# Side-chain replacements in a minibinder against a phage integrase SAM-like domain-containing protein

The target was a phage integrase SAM-like domain-containing protein from Chromohalobacter beijerinckii.

Target sequence: MYDVSFLELVSRYAADKHLRPKSVSTYTAVVRLFRRYLGHEAYPSMVTRPMVIEWRTSIIRTPARPDGITEASWNNYVRHLKALYNFGIKHQLIACSHNPFLEVSVKQPKAPKKSLQPLQR

Starting binder: QPESIDDEDIESLFDAFINGDFARFFSFLEGLSPEQVLEALLRLYDRFQERGITVDVDELKDALILAYFQFSDLDDDEFDSLLERFEDEIERRQ

In silico complex, binder last:
Amino acid sequence: MYDVSFLELVSRYAADKHLRPKSVSTYTAVVRLFRRYLGHEAYPSMVTRPMVIEWRTSIIRTPARPDGITEASWNNYVRHLKALYNFGIKHQLIACSHNPFLEVSVKQPKAPKKSLQPLQR
Amino acid sequence: QPESIDDEDIESLFDAFINGDFARFFSFLEGLSPEQVLEALLRLYDRFQERGITVDVDELKDALILAYFQFSDLDDDEFDSLLERFEDEIERRQ
């Protein structure tokens, strides 16, 4: 099985999509944060959906543990990593066929609209 | 967001960073304005230098980038400017 590293995956994705340097830096920052959570030299195919859910539980703020990132921030991390996995799977740069970041985003509560949506009928 | 960042806040940030408690670390940063994030990360760097502890500057730069996911109103030029300011301030401190 063949896996490029997470950083090589970012490099290949950036070249394919002609990403601006700021976008490259953003993908790189998300990848490096995730690698710190994994605590070892990890390759993309080693990551499972349960591992991603454990990461979410460890870092996202909840009413029981208000120290954590917002749901919006978590969903942004997921957006970046999901895109890298989709690209890596499509181009056979990683040895897995399933993206572990599918359906791990957190739905935010809907804010009520002011005068345009009075109490629901 | 807090009105100001005191030394106890920086100490808490330092402890969270050293211990790898990124939930607490980013929880604090996400409550700050862009200017306050820049200040906090530079003061965190200064705390590392004062204590003679080597810190990976790329990790602090990553923290700046990741903290800005919460700033939906910050445009690309403003974000680039904050990154450049961070890099410039680190260079001056080295």

All structures and binding outcomes described here were computed, and none was measured.

## Round 1: Gln70 to Ala, Glu84 to Asp

Alanine in place of the binder's Gln70, with aspartate in place of Glu84, was predicted to be helpful. Gln70, on helix 4, had only grazed target Ser73, and alanine grazed target Thr70 and Ser73. The neighboring binder residue, Phe69, gained packing against Ser73, perhaps because the smaller side chain let the helix settle. Position 84, on helix 5, had no steady contact in either form. Neither replacement could be credited alone, and both entered the running best.

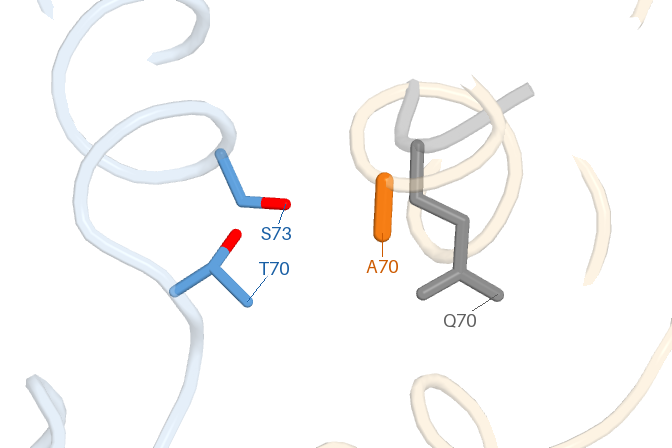
Alanine in place of binder Gln70 near target Thr70 and Ser73, with the old side chain gray, the new one orange and target residues blue. Each close-up shows one of several predicted models, with close polar atoms joined by dashes; the description keeps to bonds found in a majority of the models.

## Round 2: Phe22 to Leu, Glu59 to Lys

With leucine in place of Phe22 and lysine in place of Glu59, the binder ranked lower than the running best. Phe22, on helix 2, had packed against target Leu33 and Arg36, whereas leucine reached only Arg36. Glu59, on helix 4, had formed a salt bridge with that arginine, and lysine put a positive charge beside it instead. Lost hydrophobic contact and charge repulsion were both plausible costs.

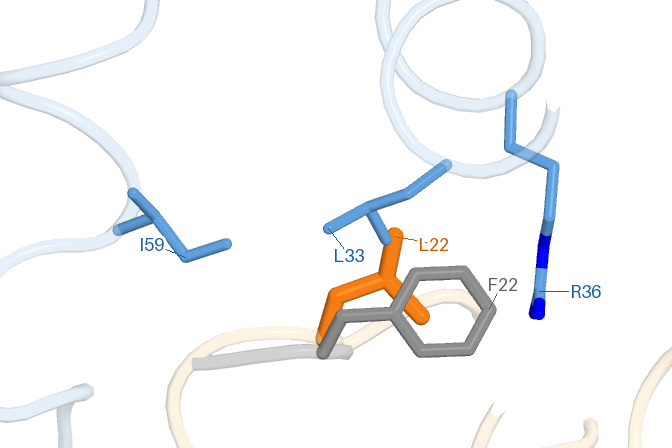
Leucine in place of binder Phe22, with target Leu33, Arg36 and Ile59.

## Round 3: Val37 to Ala, Phe79 to Lys

Alanine in place of the binder's Val37 and lysine in place of Phe79 were together predicted to be advantageous. Neither position, on helices 3 and 5 respectively, held a steady target contact just before or after the change, and binder Ala23 lost a backbone hydrogen bond to target Gly68. The contacts did not explain the gain. Both replacements were carried into the running best.

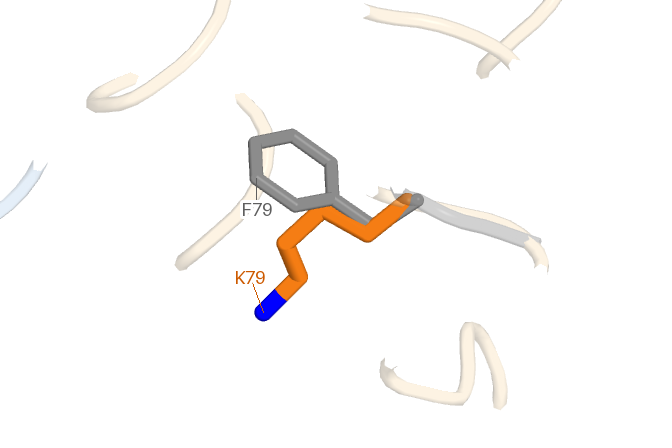
Lysine in place of binder Phe79, with no target residue close enough to be drawn.

## Round 4: Glu59 to Arg, Ile65 to Phe

Arginine in place of the binder's Glu59, combined with phenylalanine in place of Ile65, was predicted to be very harmful. The variant could not be placed reliably on the target. Glu59 had paired with target Arg36, while Ile65, on helix 4, had rested against target Ser25, Thr26 and Ala29. As in round 2, a positive charge at 59 may have been repelled, and the aromatic ring may also have been too bulky for that stretch of target helix.

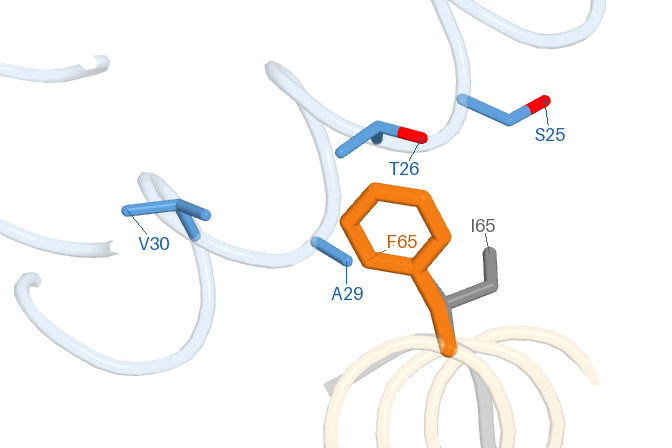
Phenylalanine in place of binder Ile65, laid onto the earlier pose, with target Ser25, Thr26, Ala29 and Val30.

## Round 5: Phe26 to Ile, Ser27 to Asn

The binder ranked lower with isoleucine in place of Phe26 and asparagine in place of Ser27. Both helix 2 positions kept their partners: isoleucine packed against target Leu33 and Ile69, and asparagine lay against target Asp67 and Gly68, preserving the hydrogen bond to the glycine's backbone. Nearby, binder Glu30 gained packing with target Thr70, but binder Phe22 lost touch with Leu33. The hydrophobic cover over that leucine may have become less complete.

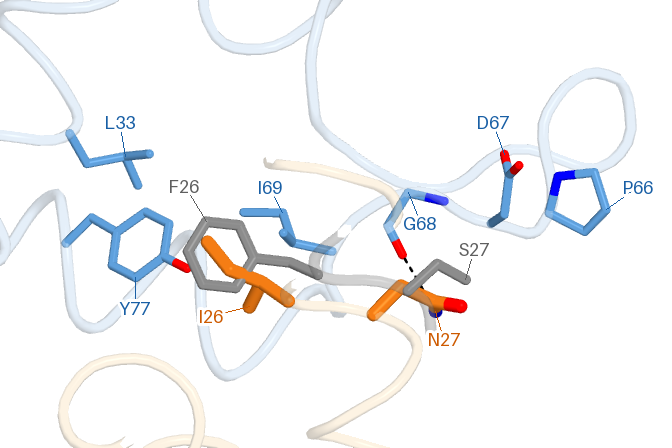
Asparagine in place of binder Ser27 and isoleucine in place of Phe26, with target Leu33, Asp67, Gly68 and Ile69 among the residues drawn.

## Round 6: Leu13 to Ala, Leu83 to Val

Alanine in place of the binder's Leu13 and valine in place of Leu83 were predicted to be tolerated, with about the same ranking. Position 13, on helix 1, had no steady target contact either way. Leu83, on helix 5, had packed against target Lys22, which the shorter valine only brushed, suggesting that this contact mattered little. The running best was unchanged.

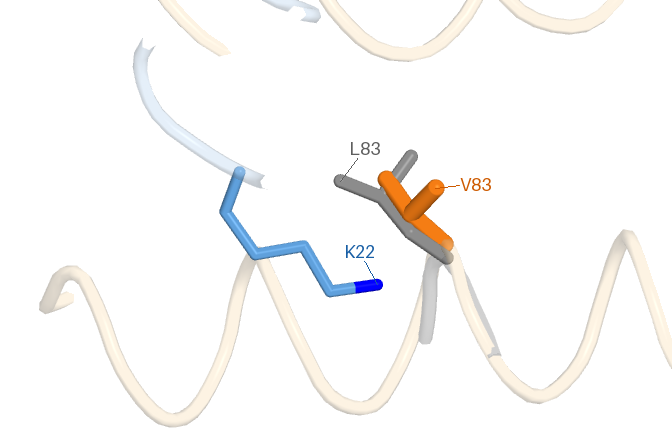
Valine in place of binder Leu83, beside target Lys22.

## Round 7: Lys61 to Glu, Leu66 to Trp

Glutamate in place of the binder's Lys61, with tryptophan in place of Leu66, was predicted to be severely damaging. No dependable binding arrangement emerged. Of these helix 4 residues, Lys61 had merely skimmed target Ser25, but Leu66 had sat in a hydrophobic patch formed by target Ala29, Val30, Leu33 and Tyr77. An indole ring too large for that space was the likelier cause.

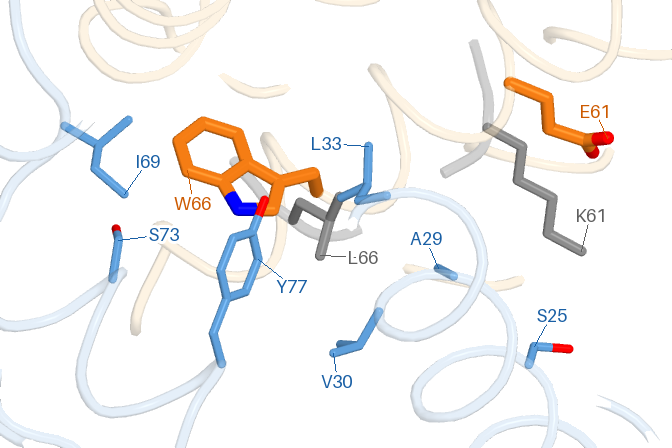
Tryptophan in place of binder Leu66 and glutamate in place of Lys61, with target Ser25, Ala29, Val30, Leu33 and Tyr77 among the residues drawn.

## Round 8: Phe26 to Ala, Leu66 to Lys

With alanine in place of Phe26 and lysine in place of Leu66, the binder ranked far lower. Its position on the target became uncertain. The original side chains had both covered target Leu33, from different helices. Alanine removed the ring that also met target Ile69, and lysine brought a charge to a nonpolar patch, where burial is usually costly. Either could have undone the packing.

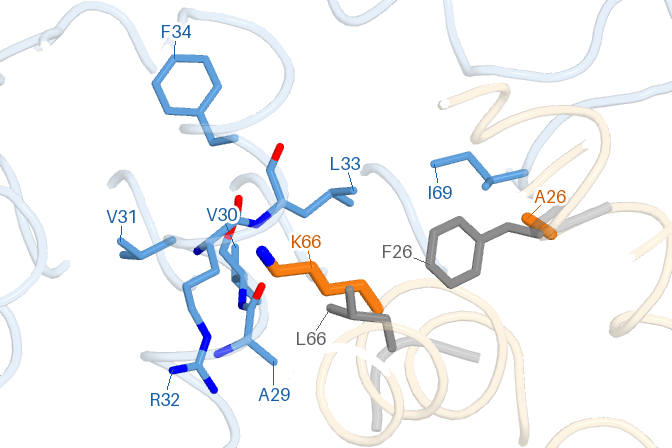
Lysine in place of binder Leu66 and alanine in place of Phe26, laid onto the earlier pose, with target residues including Ala29, Val30, Leu33 and Ile69.

## Round 9: Asp62 to Trp, Ala70 to Gln

Tryptophan in place of the binder's Asp62, with glutamine in place of Ala70, was predicted to be strongly harmful. Asp62, on helix 4, had touched target Ala29 and formed a salt bridge with target Arg32. Tryptophan packed against both and against target Thr28, but could supply no opposing charge. Glutamine still only grazed target Thr70 and Ser73, and with its return binder Phe69 lost the Ser73 contact gained in round 1. The added packing apparently did not offset these losses.

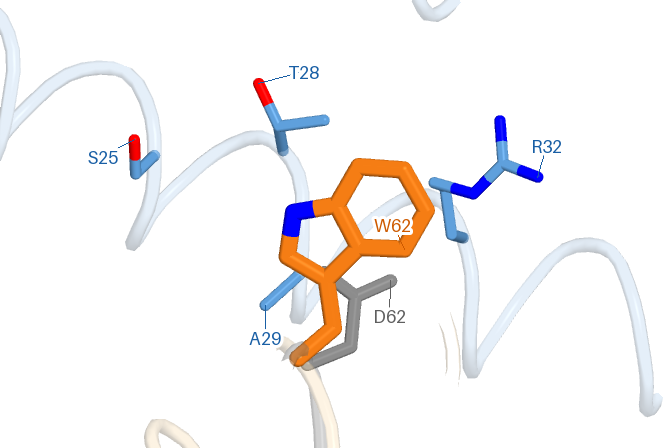
Tryptophan in place of binder Asp62, with target Ser25, Thr28, Ala29 and Arg32.

## Round 10: Asp62 to Glu, Leu66 to Ala

A much lower ranking followed glutamate in place of the binder's Asp62 and alanine in place of Leu66. The complex could not be modelled with confidence. Glutamate retained the charge that had paired with target Arg32, though on a longer side chain. Alanine probably left the patch around target Val30, Leu33 and Tyr77 unfilled, making it the stronger suspect.

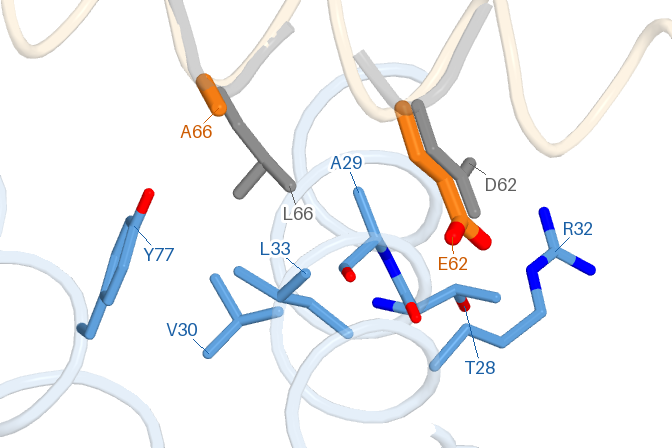
Alanine in place of binder Leu66 and glutamate in place of Asp62, laid onto the earlier pose, with target residues including Ala29, Val30, Arg32, Leu33 and Tyr77.

## Round 11: Asp58 to Tyr, Leu66 to Trp

Tyrosine in place of the binder's Asp58, with tryptophan in place of Leu66, was predicted to be highly damaging. Again no reliable arrangement was found. Asp58, on helix 4, had made only glancing contact with target Arg32. Tryptophan at 66 had now fared badly alongside two different peripheral replacements, strengthening the inference that it overfilled the leucine's site.

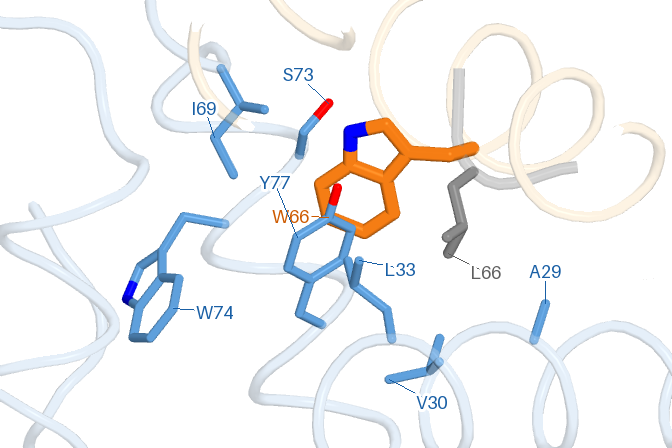
Tryptophan in place of binder Leu66, laid onto the earlier pose, with target residues including Ala29, Val30, Leu33 and Tyr77.

## Round 12: Asp58 to Asn, Asp80 to Glu

Asparagine in place of the binder's Asp58 and glutamate in place of Asp80 were predicted to be harmless, though no better than the running best. Asparagine kept the glancing contact with target Arg32. On helix 5, glutamate still packed against target Lys22 but lacked the aspartate's salt bridge to target Arg20. That ion pair seemed dispensable, perhaps because water competed for it. The pair of replacements was not kept.

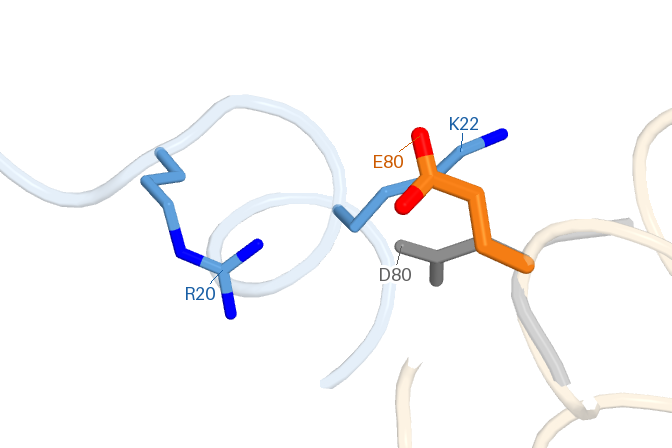
Glutamate in place of binder Asp80, with target Arg20 and Lys22.

## Round 13: Phe22 to Trp, Ala70 to Leu

The binder ranked far lower with tryptophan in place of Phe22 and leucine in place of Ala70. Tryptophan, like leucine in round 2, kept target Arg36 but missed target Leu33. The new Leu70 packed against target Tyr77 instead of grazing Thr70 and Ser73.

Elsewhere, binder Glu30 lost a hydrogen bond to target Thr70, binder Phe69 left target Ser73, and binder Asp80 lost its salt bridge to target Arg20. Binder Glu59 gained packing with Arg36, and binder Asp76 gained packing and a salt bridge with target Lys22. Such scattered changes suggested that the added bulk had shifted the binder.

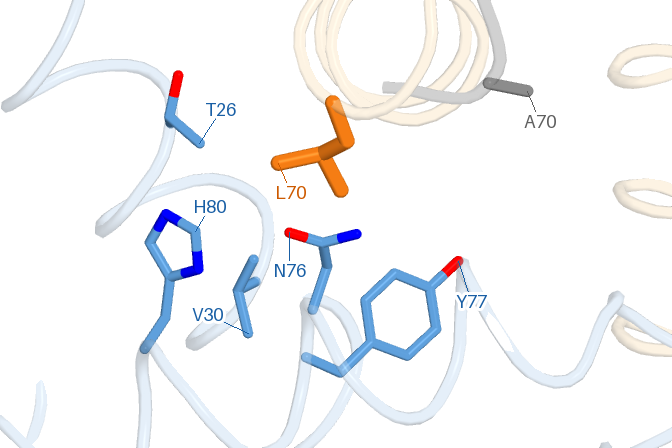
Leucine in place of binder Ala70, with the old binder laid onto the new pose, near target Thr26, Val30, Asn76, Tyr77 and His80.

## Round 14: Glu30 to Lys, Asp62 to Phe

Lysine in place of the binder's Glu30, together with phenylalanine in place of Asp62, was predicted to be very harmful. The binder had no trustworthy placement. Glu30, on helix 2, had packed against target Ile69 and hydrogen-bonded to the backbone of target Thr70 and the side chains of Thr70 and Ser73. Lysine cannot accept hydrogen bonds as a carboxylate does, and phenylalanine cannot form a salt bridge with target Arg32, so two polar anchors were probably lost together.

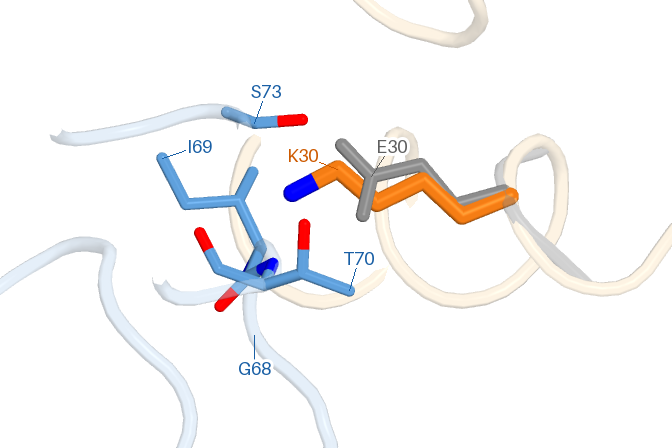
Lysine in place of binder Glu30, laid onto the earlier pose, with target Gly68, Ile69, Thr70 and Ser73.

## Round 15: Arg24 to His, Leu66 to Met

Histidine in place of the binder's Arg24 and methionine in place of Leu66 gave a design that ranked far lower. Histidine, on helix 2, packed against and hydrogen-bonded to target Asp67, which arginine had hardly touched. Methionine kept all of leucine's partners, although binder Glu30 lost a hydrogen bond to target Thr70. These modest changes did not account for so large a drop; flexible, unbranched methionine may have fitted less snugly.

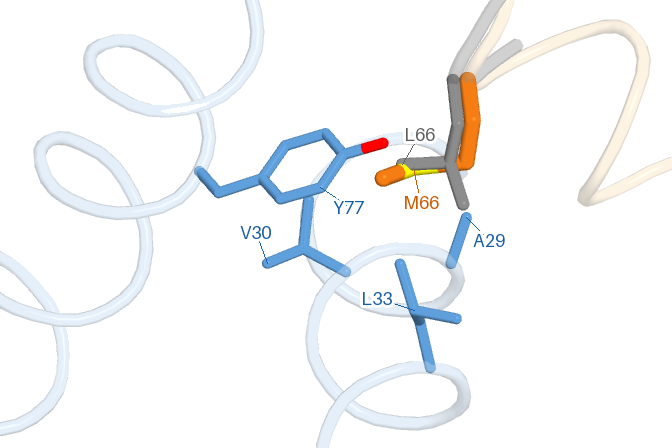
Methionine in place of binder Leu66, with target Ala29, Val30, Leu33 and Tyr77.

## Round 16: Glu30 to His, Phe69 to Asn

Histidine in place of the binder's Glu30, with asparagine in place of Phe69, was predicted to be severely damaging. No convincing complex was obtained. Phe69, on helix 4, had packed against target Thr26, Val30, Ser73, Asn76, Tyr77 and His80, a surface that small, polar asparagine was unlikely to cover. Histidine was also unlikely to reproduce the glutamate's hydrogen bonds to target Thr70 and Ser73. The two effects could not be separated.

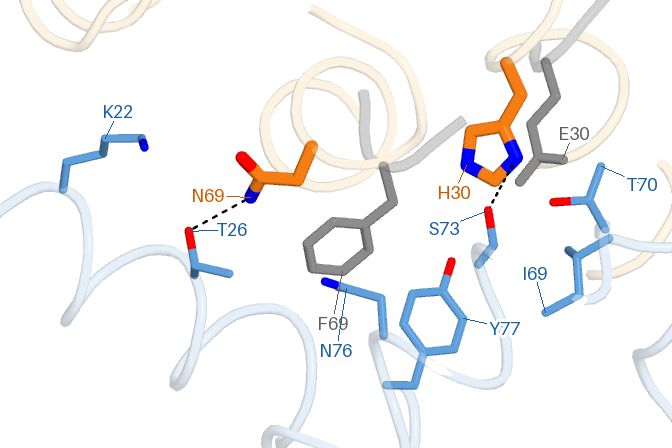
Asparagine in place of binder Phe69 and histidine in place of Glu30, with target residues including Thr26, Ile69, Thr70, Ser73, Asn76 and Tyr77.

## The final design

The best design overall came from round 3 and ranked far higher than the start, with a confidently predicted interface. It carried Ala37, Ala70, Lys79 and Asp84. In its final model, binder Asp84 formed a salt bridge with target Lys22 that had not been seen in round 1.

Final binder: QPESIDDEDIESLFDAFINGDFARFFSFLEGLSPEQALEALLRLYDRFQERGITVDVDELKDALILAYFAFSDLDDDEKDSLLDRFEDEIERRQ

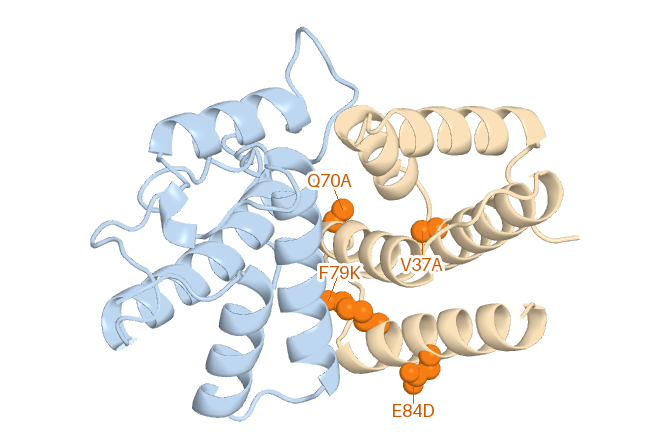
The whole final complex, with the target pale blue, the binder pale orange and side chains that differ from the start as orange spheres.

## What the predictions favored

Because replacements came in pairs, each preference for a single position remained an inference. The predictions favored a closely fitted hydrophobic core from binder helices 2 and 4: phenylalanines at 22 and 26 over target Leu33, isoleucine at 65 against the target's Ser25, Thr26 and Ala29, leucine at 66 between target Val30, Leu33 and Tyr77, and phenylalanine at 69 against target Tyr77 and His80. Every design that altered Leu66 ranked far lower, whether the new side chain was larger, smaller, charged or similar in size.

Around this core, they favored acidic binder residues: Glu30 for hydrogen bonds to target Thr70 and Ser73, Glu59 opposite target Arg36, and Asp62 opposite target Arg32. Binder Ser27 supplied a hydrogen bond to the backbone of target Gly68, and a small residue seemed best at binder position 70. The helix 5 contacts with target Arg20 and Lys22 were more forgiving. The changes to avoid were positive charge at binder positions 30 and 59, aromatic rings in place of Asp62 or Ile65, and reshaping of the hydrophobic core, even when its contacts appeared to survive.